# Side-chain replacements in a minibinder against a PPC domain protein

The target was a PPC domain-containing protein, or possibly one domain of it, from an uncultured Oscillibacter species. Its binding site combined an exposed strand with a patch of helix and loops where nonpolar and charged residues mingled.

Target sequence: MRSFAANEYGKIIVVHLGKGDLLLENIQKALEEHQVKNAILTSAIGSLRKLSMHIIMDTGDNATNKFVTVDNAFELNSMQGLVLNGTPHFHMVCSAPGNELYSGHVEPGCEVQYLMEISLVEVKDMNLTRRKDEFGIDYIDTL

Starting minibinder, 84 residues: SRREFIFNSPAQRVDHMMEKIRELKRKIDETLKRNGGGKVNRETEKFMMTARLTLEQFKKDFPDSYELLGKIPEFRKFKEMLFN

Predicted complex (target, then binder):
Amino acid sequence: MRSFAANEYGKIIVVHLGKGDLLLENIQKALEEHQVKNAILTSAIGSLRKLSMHIIMDTGDNATNKFVTVDNAFELNSMQGLVLNGTPHFHMVCSAPGNELYSGHVEPGCEVQYLMEISLVEVKDMNLTRRKDEFGIDYIDTL
Amino acid sequence: SRREFIFNSPAQRVDHMMEKIRELKRKIDETLKRNGGGKVNRETEKFMMTARLTLEQFKKDFPDSYELLGKIPEFRKFKEMLFN
Repeated sequence: MRSFAANEYGKIIVVHLGKGDLLLENIQKALEEHQVKNAILTSAIGSLRKLSMHIIMDTGDNATNKFVTVDNAFELNSMQGLVLNGTPHFHMVCSAPGNELYSGHVEPGCEVQYLMEISLVEVKDMNLTRRKDEFGIDYIDTL
Repeated sequence: SRREFIFNSPAQRVDHMMEKIRELKRKIDETLKRNGGGKVNRETEKFMMTARLTLEQFKKDFPDSYELLGKIPEFRKFKEMLFN
């Protein structure tokens, strides 16, 4: 078990994405533009026309991943996660027509259909990153 | 359309990434051809942005596989085009 604390918030970043904008790529661009390296994703809602994600397929020490890309209409119902050392790690839940659910680890290539509204809060005095363990699984550590 | 990939070995990771790179390169080349004179437009830039972030995440997630990928001449050409 590992835990870390910070005493201070920084900027609040609001990101609006329009039709055809990439999701994760533009969040990363916004973070770079505002010079934010550590943040909490506080809210994201909107719609997608392209979904890209992965899920784990087993519980082995060396996890098997399934990568999924789908062209359809999607509501983005939730997205959450952390940005550490400039790197986002987000999971989302989306619904397609017929209320079919798609949930998993957000990958590059998600594309907005109508709009996306996103908010992030910078965390100050938090020099954290992700490192690989002996099984190749990420863990949070100090820089 | 719907596409699914399942892999859990270094060789499978490299093969998957090469397939994705070839697909993204094909889409980039198609947009450049449609634009006339090889101009980069919004659609071209979107595929390039996806490619850059995909490779950045692959390097972070699978550094051993990324090293192997770096030995492939086709990948080196594509990387040079993306990052100049």

Initially, the start of the binder's first helical segment lay along target T64 to D71, while its second helix crossed target L22, L24, E25 and P108. Every structure was model-generated, and every effect on binding was predicted from those structures rather than measured. Each step made replacements in the parent, the best binder up to that point.

## Step 1: N8H and M49N

In the first helix, N8 had hydrogen-bonded to target T64; in the second, M49 had rested against target L22 and E25. Predicted affinity decreased sharply. No reliable bound arrangement emerged, so the damage could not be traced to either replacement.

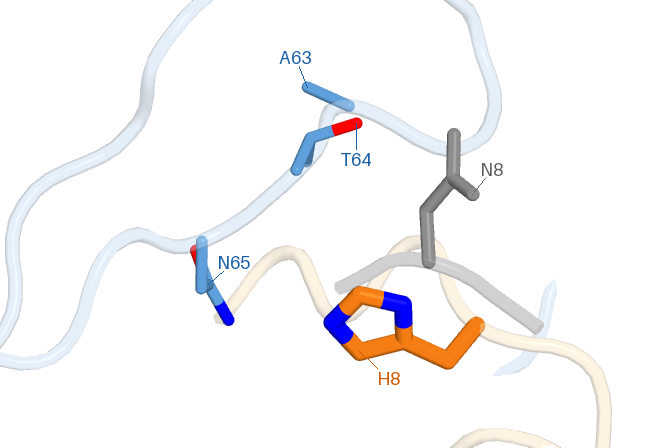
N8H beside target A63, T64 and N65, with the old side chain gray, the new one orange and target residues blue. Throughout, dashed lines are the polar contacts of just the one model drawn; the description keeps to bonds found in a majority of the models.

## Step 2: R3L and M49F

R3 had paired its backbone with target T69, and M49 had covered target L22 and E25. The variant came out far behind in the prediction and could not be placed with confidence. A rigid ring may have fitted poorly where flexible methionine lay, although R3L could also have contributed.

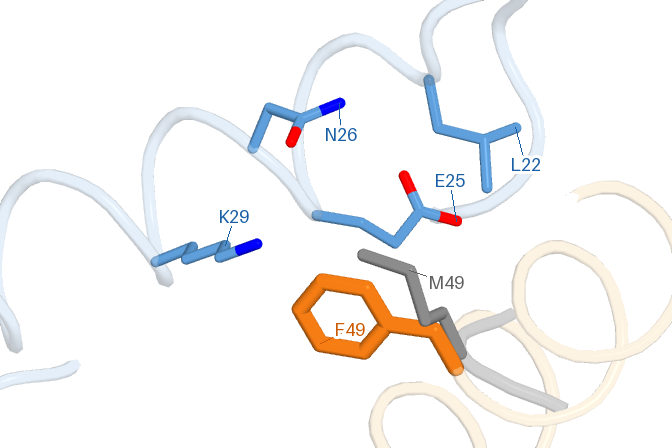
M49F near target L22, E25, N26 and K29.

## Step 3: E4N and I6V

Both original residues had touched target K66, with E4 forming a salt bridge. Predicted affinity was essentially unchanged, and the parent stayed. N4 still met target K66, while V6 lay against target N65 and F67, suggesting that the salt bridge was dispensable.

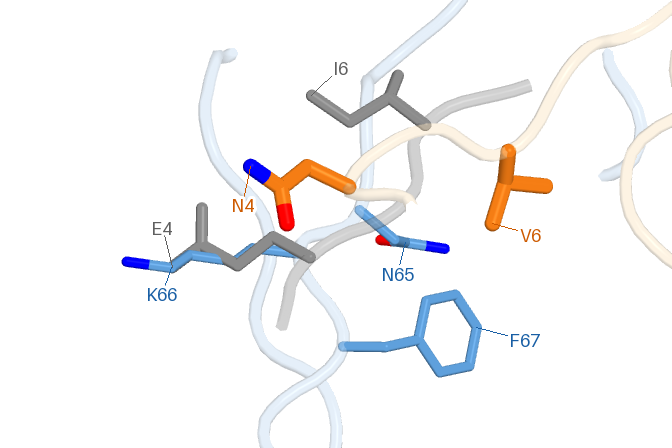
I6V and E4N near target N65, K66 and F67, with the old binder overlaid on the new pose.

## Step 4: R2S and K46Y

R2 had contacted target V70 and Y102. On the second helix, K46 had touched target L22, hydrogen-bonded to the target G20 backbone and formed a salt bridge with target E111. This design was predicted to bind much more weakly, with no dependable pose. Tyrosine's inability to supply lysine's charge was one plausible cause.

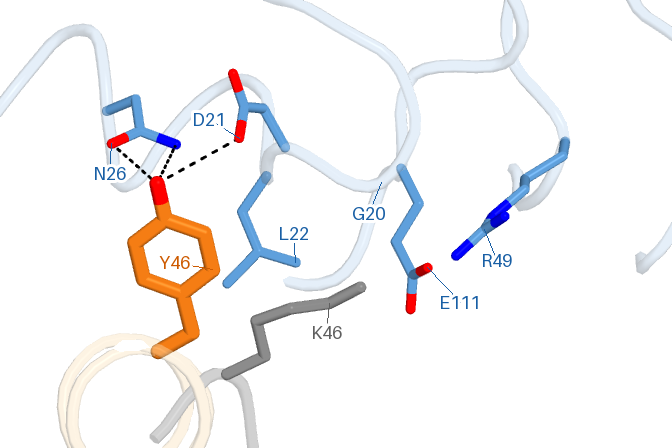
K46Y among target G20, L22, R49 and E111.

## Step 5: R42E and K46L

R42 and K46 had paired with target D21 and E111, respectively, and both had hydrogen-bonded to the target backbone. A large decrease in predicted affinity followed, and the binder's placement became uncertain. Removing both positive charges and putting an acid near target D21 probably spoiled the electrostatic match.

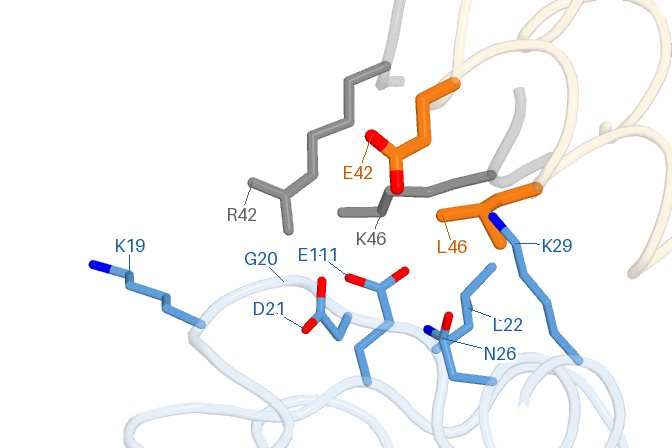
K46L and R42E near target K19, G20, D21 and E111.

## Step 6: F5H and Q57Y

F5 had made a backbone hydrogen bond with target F67, and Q57, on the second helix, had touched target P108. The pair came out ahead in the prediction and became the parent. H5 kept the backbone bond, while Y57 spread across target L24, T87, P88 and P108 and hydrogen-bonded to target Q28. That broader coverage was the likelier benefit, though neither replacement was tested alone.

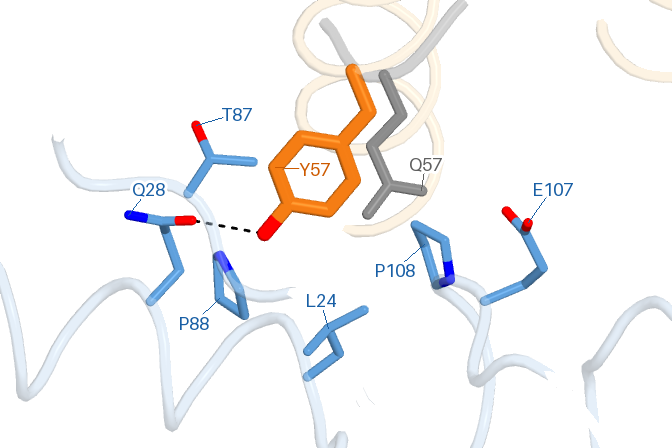
Q57Y among target L24, Q28, T87, P88 and P108.

## Step 7: R2K and Y57D

In this parent, R2 had reached target V70, E100 and Y102, and Y57 had covered the patch around target L24 and P108. Predicted affinity decreased greatly. K2 retained only target V70, and D57 lost the ring's packing while sitting near target E107. Charge repulsion may have compounded the lost contacts.

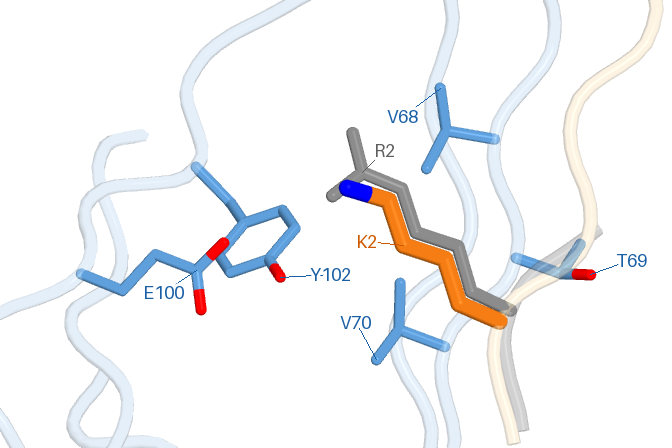
R2K near target V70, E100 and Y102.

## Step 8: F7L and Y57F

F7 had leaned on target F67 and paired backbones with target N65; Y57 had hydrogen-bonded to target Q28. The variant was predicted to bind more weakly. L7 kept the same partners, but F57 lost target Q28, T87 and P88. The hydroxyl may have helped seat the ring, although the smaller L7 could also have cost affinity.

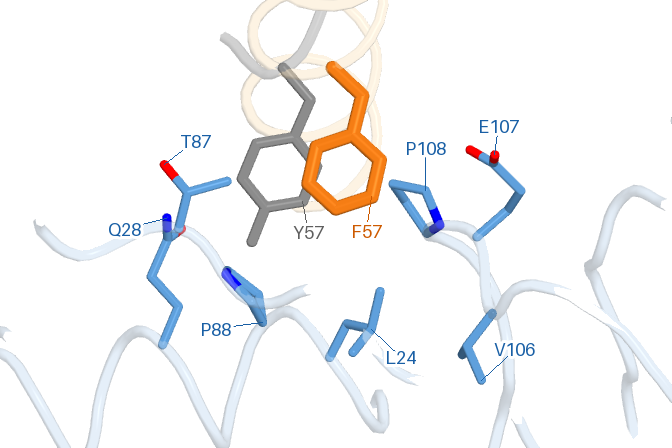
Y57F among target L24, Q28, E107 and P108.

## Step 9: R2K and F7L

R2 had made polar bonds to target E100 and Y102, and F7 had lain against target F67. This combination came out behind in the prediction. K2 lost those bonds, while L7 kept its predecessor's partners. With F7L shared by this setback and the previous one, leucine may have been an imperfect substitute for the ring.

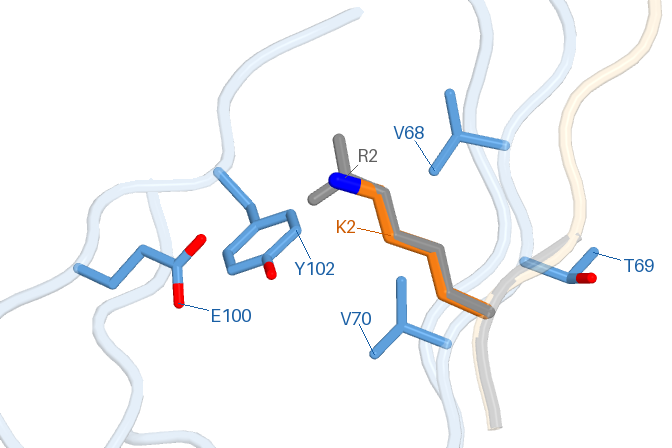
R2K beside target V68, V70, E100 and Y102.

## Step 10: P10I and E56F

P10, in the first helix, had no consistent partner, while E56, in the second, had sat near the similarly charged target E32. Predicted affinity increased, and both replacements were carried forward. The binder shifted: F56 met target T87, I10 grazed target N62, and binder S9 and K20 gained hydrogen bonds to the target backbone. Y57 lost its bond to target Q28. Reduced repulsion, added packing or release of proline's backbone constraint could each have helped.

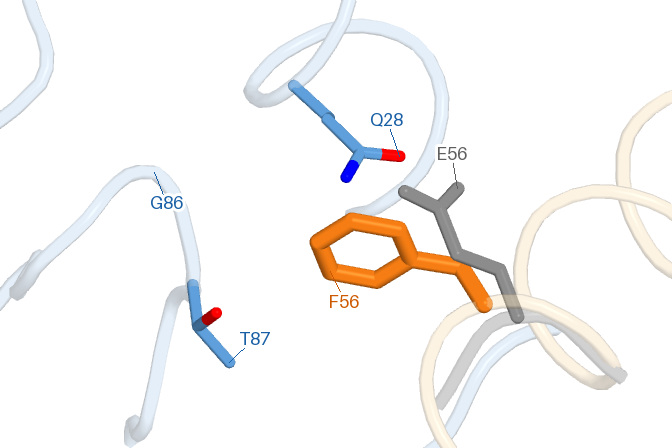
E56F near target Q28, G86 and T87.

## Step 11: Q12L and L53K

Q12 had only brushed target T64, whereas L53 had nestled among target L24, E25 and P108. The design was predicted to bind far more weakly and yielded no trustworthy complex. Forcing a charge into a largely nonpolar contact seemed the likelier cause.

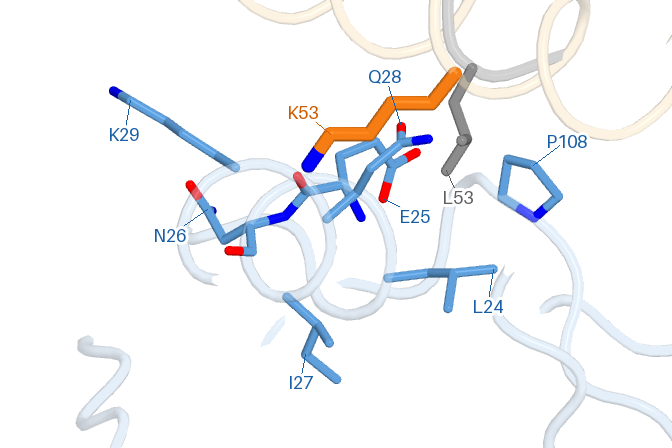
L53K near target L24, E25 and P108, with the variant overlaid on the earlier design's pose.

## Step 12: R2K and Y57E

R2 had by now formed a salt bridge with target D61. Y57 had covered target L24, T87 and P108 and hydrogen-bonded to the target P88 backbone. The prediction put this variant far behind. In a shifted pose, K2 met target V70, and E57 kept target P108 but approached target E107. As with aspartate, an acid appeared ill suited to replace the ring.

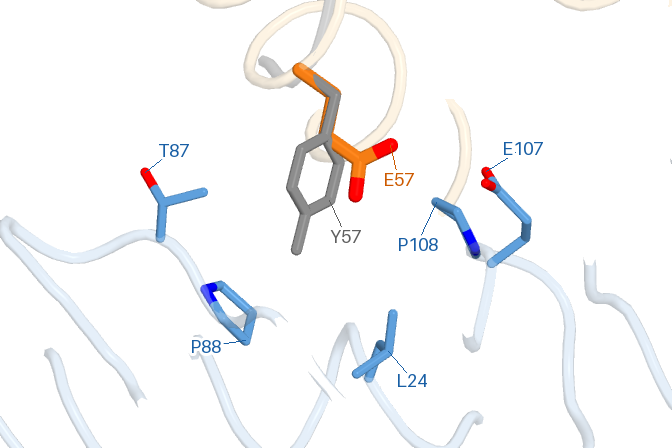
Y57E among target L24, T87, P88, E107 and P108.

## Step 13: H16N and K60E

H16, in the first helix, had touched target F67, and K60, in the second, had lain against target T87. Predicted affinity decreased steeply. Yet N16 kept its partner and added a hydrogen bond to the target N65 backbone, while E60 hydrogen-bonded to target T87. These contacts did not explain the loss.

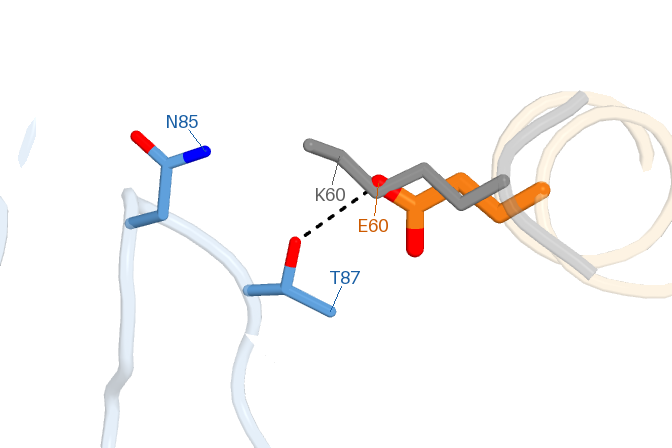
K60E beside target N85 and T87.

## Step 14: F56N and D61Y

F56 had rested on target T87, and binder D61 had formed a salt bridge with target K132. The pair was predicted to bind more weakly. N56 made no lasting contact, and Y61 touched target K132 without a complementary charge. Either loss could have mattered, as could Y57's lost bond to target P88.

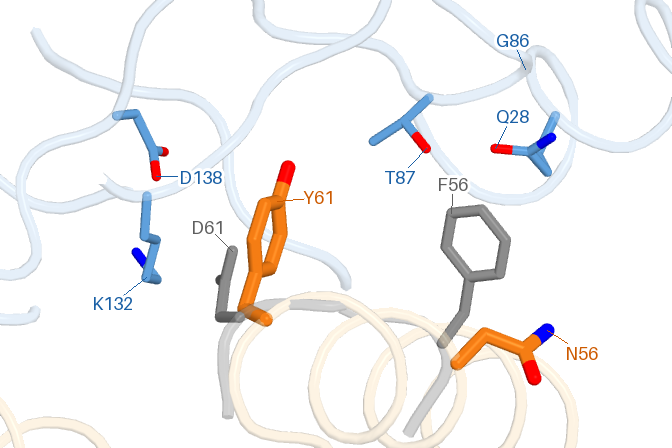
D61Y and F56N near target T87, K132 and D138.

## Step 15: R42I and M49Y

R42 had held target K19 and D21, and M49 had spanned target L22 and E25. The result came out far behind in the prediction. The binder moved, I42 found no regular partner, and Y49 exchanged target L22 for K29. Both the missing charge and the bulky ring were plausible causes, echoing steps 5 and 2.

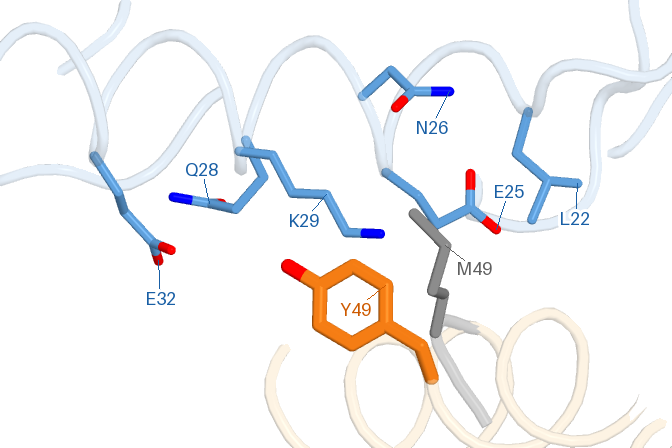
M49Y near target L22, E25 and K29.

## Step 16: Q12S and K20Y

On the first helix, Q12 had skimmed target T64, and K20 had hydrogen-bonded to the target P108 backbone. Predicted affinity decreased. S12 lost contact, Y20 only grazed target P108, and binder S9 let go of target N62 as the pose changed. Restored backbone bonds at the binder's N-terminus apparently did not compensate.

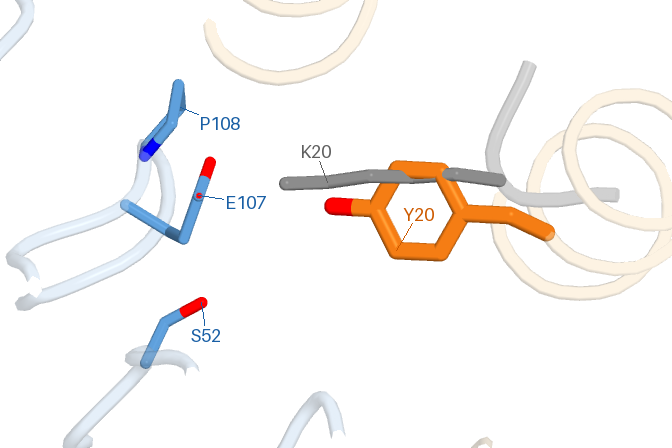
K20Y beside target S52, E107 and P108.

## Step 17: R2K and M49Q

R2 had paired with target D61, and M49 had contacted target L22 and E25. The variant came out about level in the prediction and was not adopted. K2 lost the salt bridge, but Q49 kept methionine's partners. Length and flexibility may therefore have mattered more at position 49 than strict hydrophobicity.

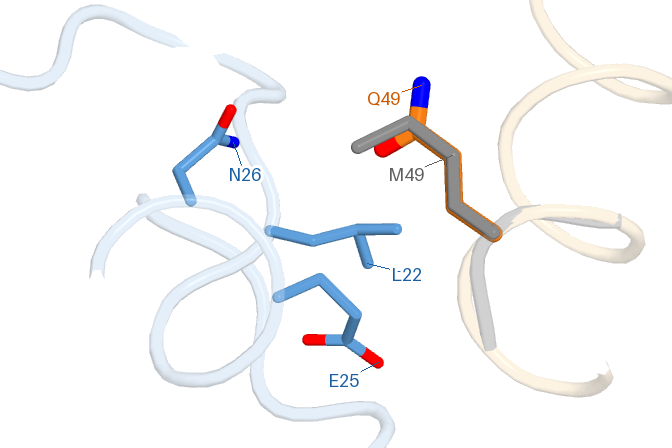
M49Q beside target L22, E25 and N26.

## Step 18: H16Y and M17Y

H16 had leaned on target F67, while its neighbor M17 had no persistent target contact. This design was predicted to bind more tightly and became the parent. Y16 stayed against target F67, Y17 remained off the interface, and binder H5 gained a hydrogen bond to target D58. The larger ring at 16 may have packed better, though an indirect effect of Y17 remained possible.

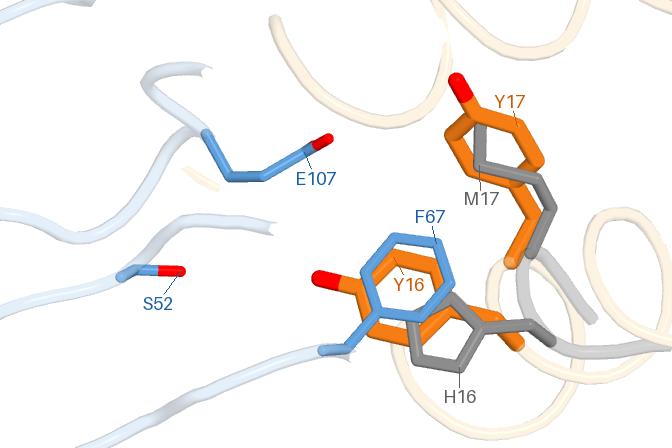
H16Y and M17Y with target S52, F67 and E107.

## Step 19: I6M and I10L

I6 had sat against target D61, N62 and F135, and I10 had lightly touched the latter two. Predicted affinity decreased sharply, so the parent was retained. M6 moved to target M57, T64 and K66, while L10 engaged target N62 and F135. Binder R2, H5 and S9 lost polar bonds, suggesting that even conservative changes of shape could unseat this segment.

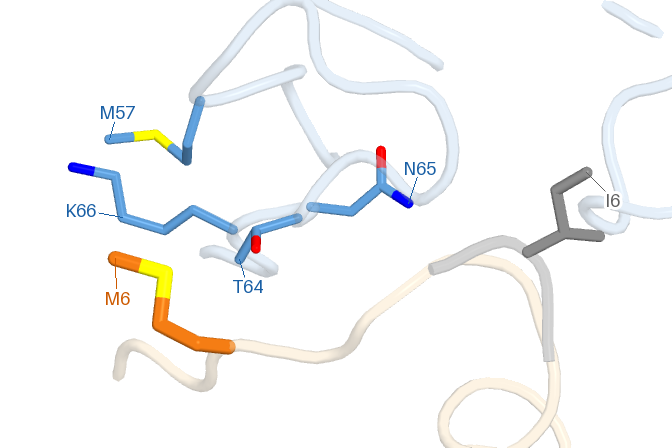
I6M near target M57, T64 and K66, with the old binder overlaid on the new pose.

## The final design and what the predictions favored

The best design came from step 18 and carried F5H, P10I, H16Y, M17Y, E56F and Q57Y. It was predicted to bind far more tightly than the starting binder, with a confidently modelled interface.

Final sequence: SRREHIFNSIAQRVDYYMEKIRELKRKIDETLKRNGGGKVNRETEKFMMTARLTLFYFKKDFPDSYELLGKIPEFRKFKEMLFN

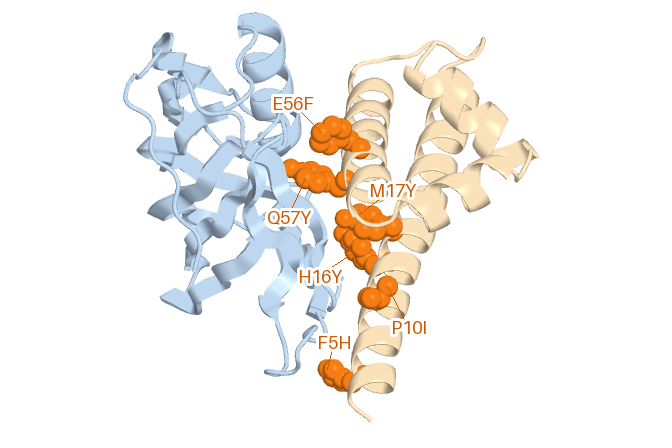
The final complex, with the target pale blue, the binder pale orange and side chains that differ from the start as orange spheres.

Because replacements came in pairs, the preferences of single positions remained inferences. On the binder's second helix, the predictions favored a nonpolar center flanked by complementary charges. The center comprised a long, flexible methionine or glutamine at 49, leucine at 53, phenylalanine at 56 and tyrosine at 57, together covering target L22, L24, T87 and P108. At one end, positive R42 and K46 met target D21 and E111; at the other, binder K60 lay on target T87 and binder D61 paired with target K132.

On the first helix, the predictions favored isoleucines at 6 and 10, tyrosine at 16 against target F67, and hydrogen-bonding side chains at 5, 9 and 20. Salt bridges from binder positions 2 and 4 appeared dispensable in the parents where their loss was tolerated.

The predictions disfavored designs with acids at 57 or 60, lysine at 53, rings or a short asparagine at 49, leucine at 7, or no positive charge at 42 or 46. Extra hydrogen bonds alone did not reliably signal higher predicted affinity.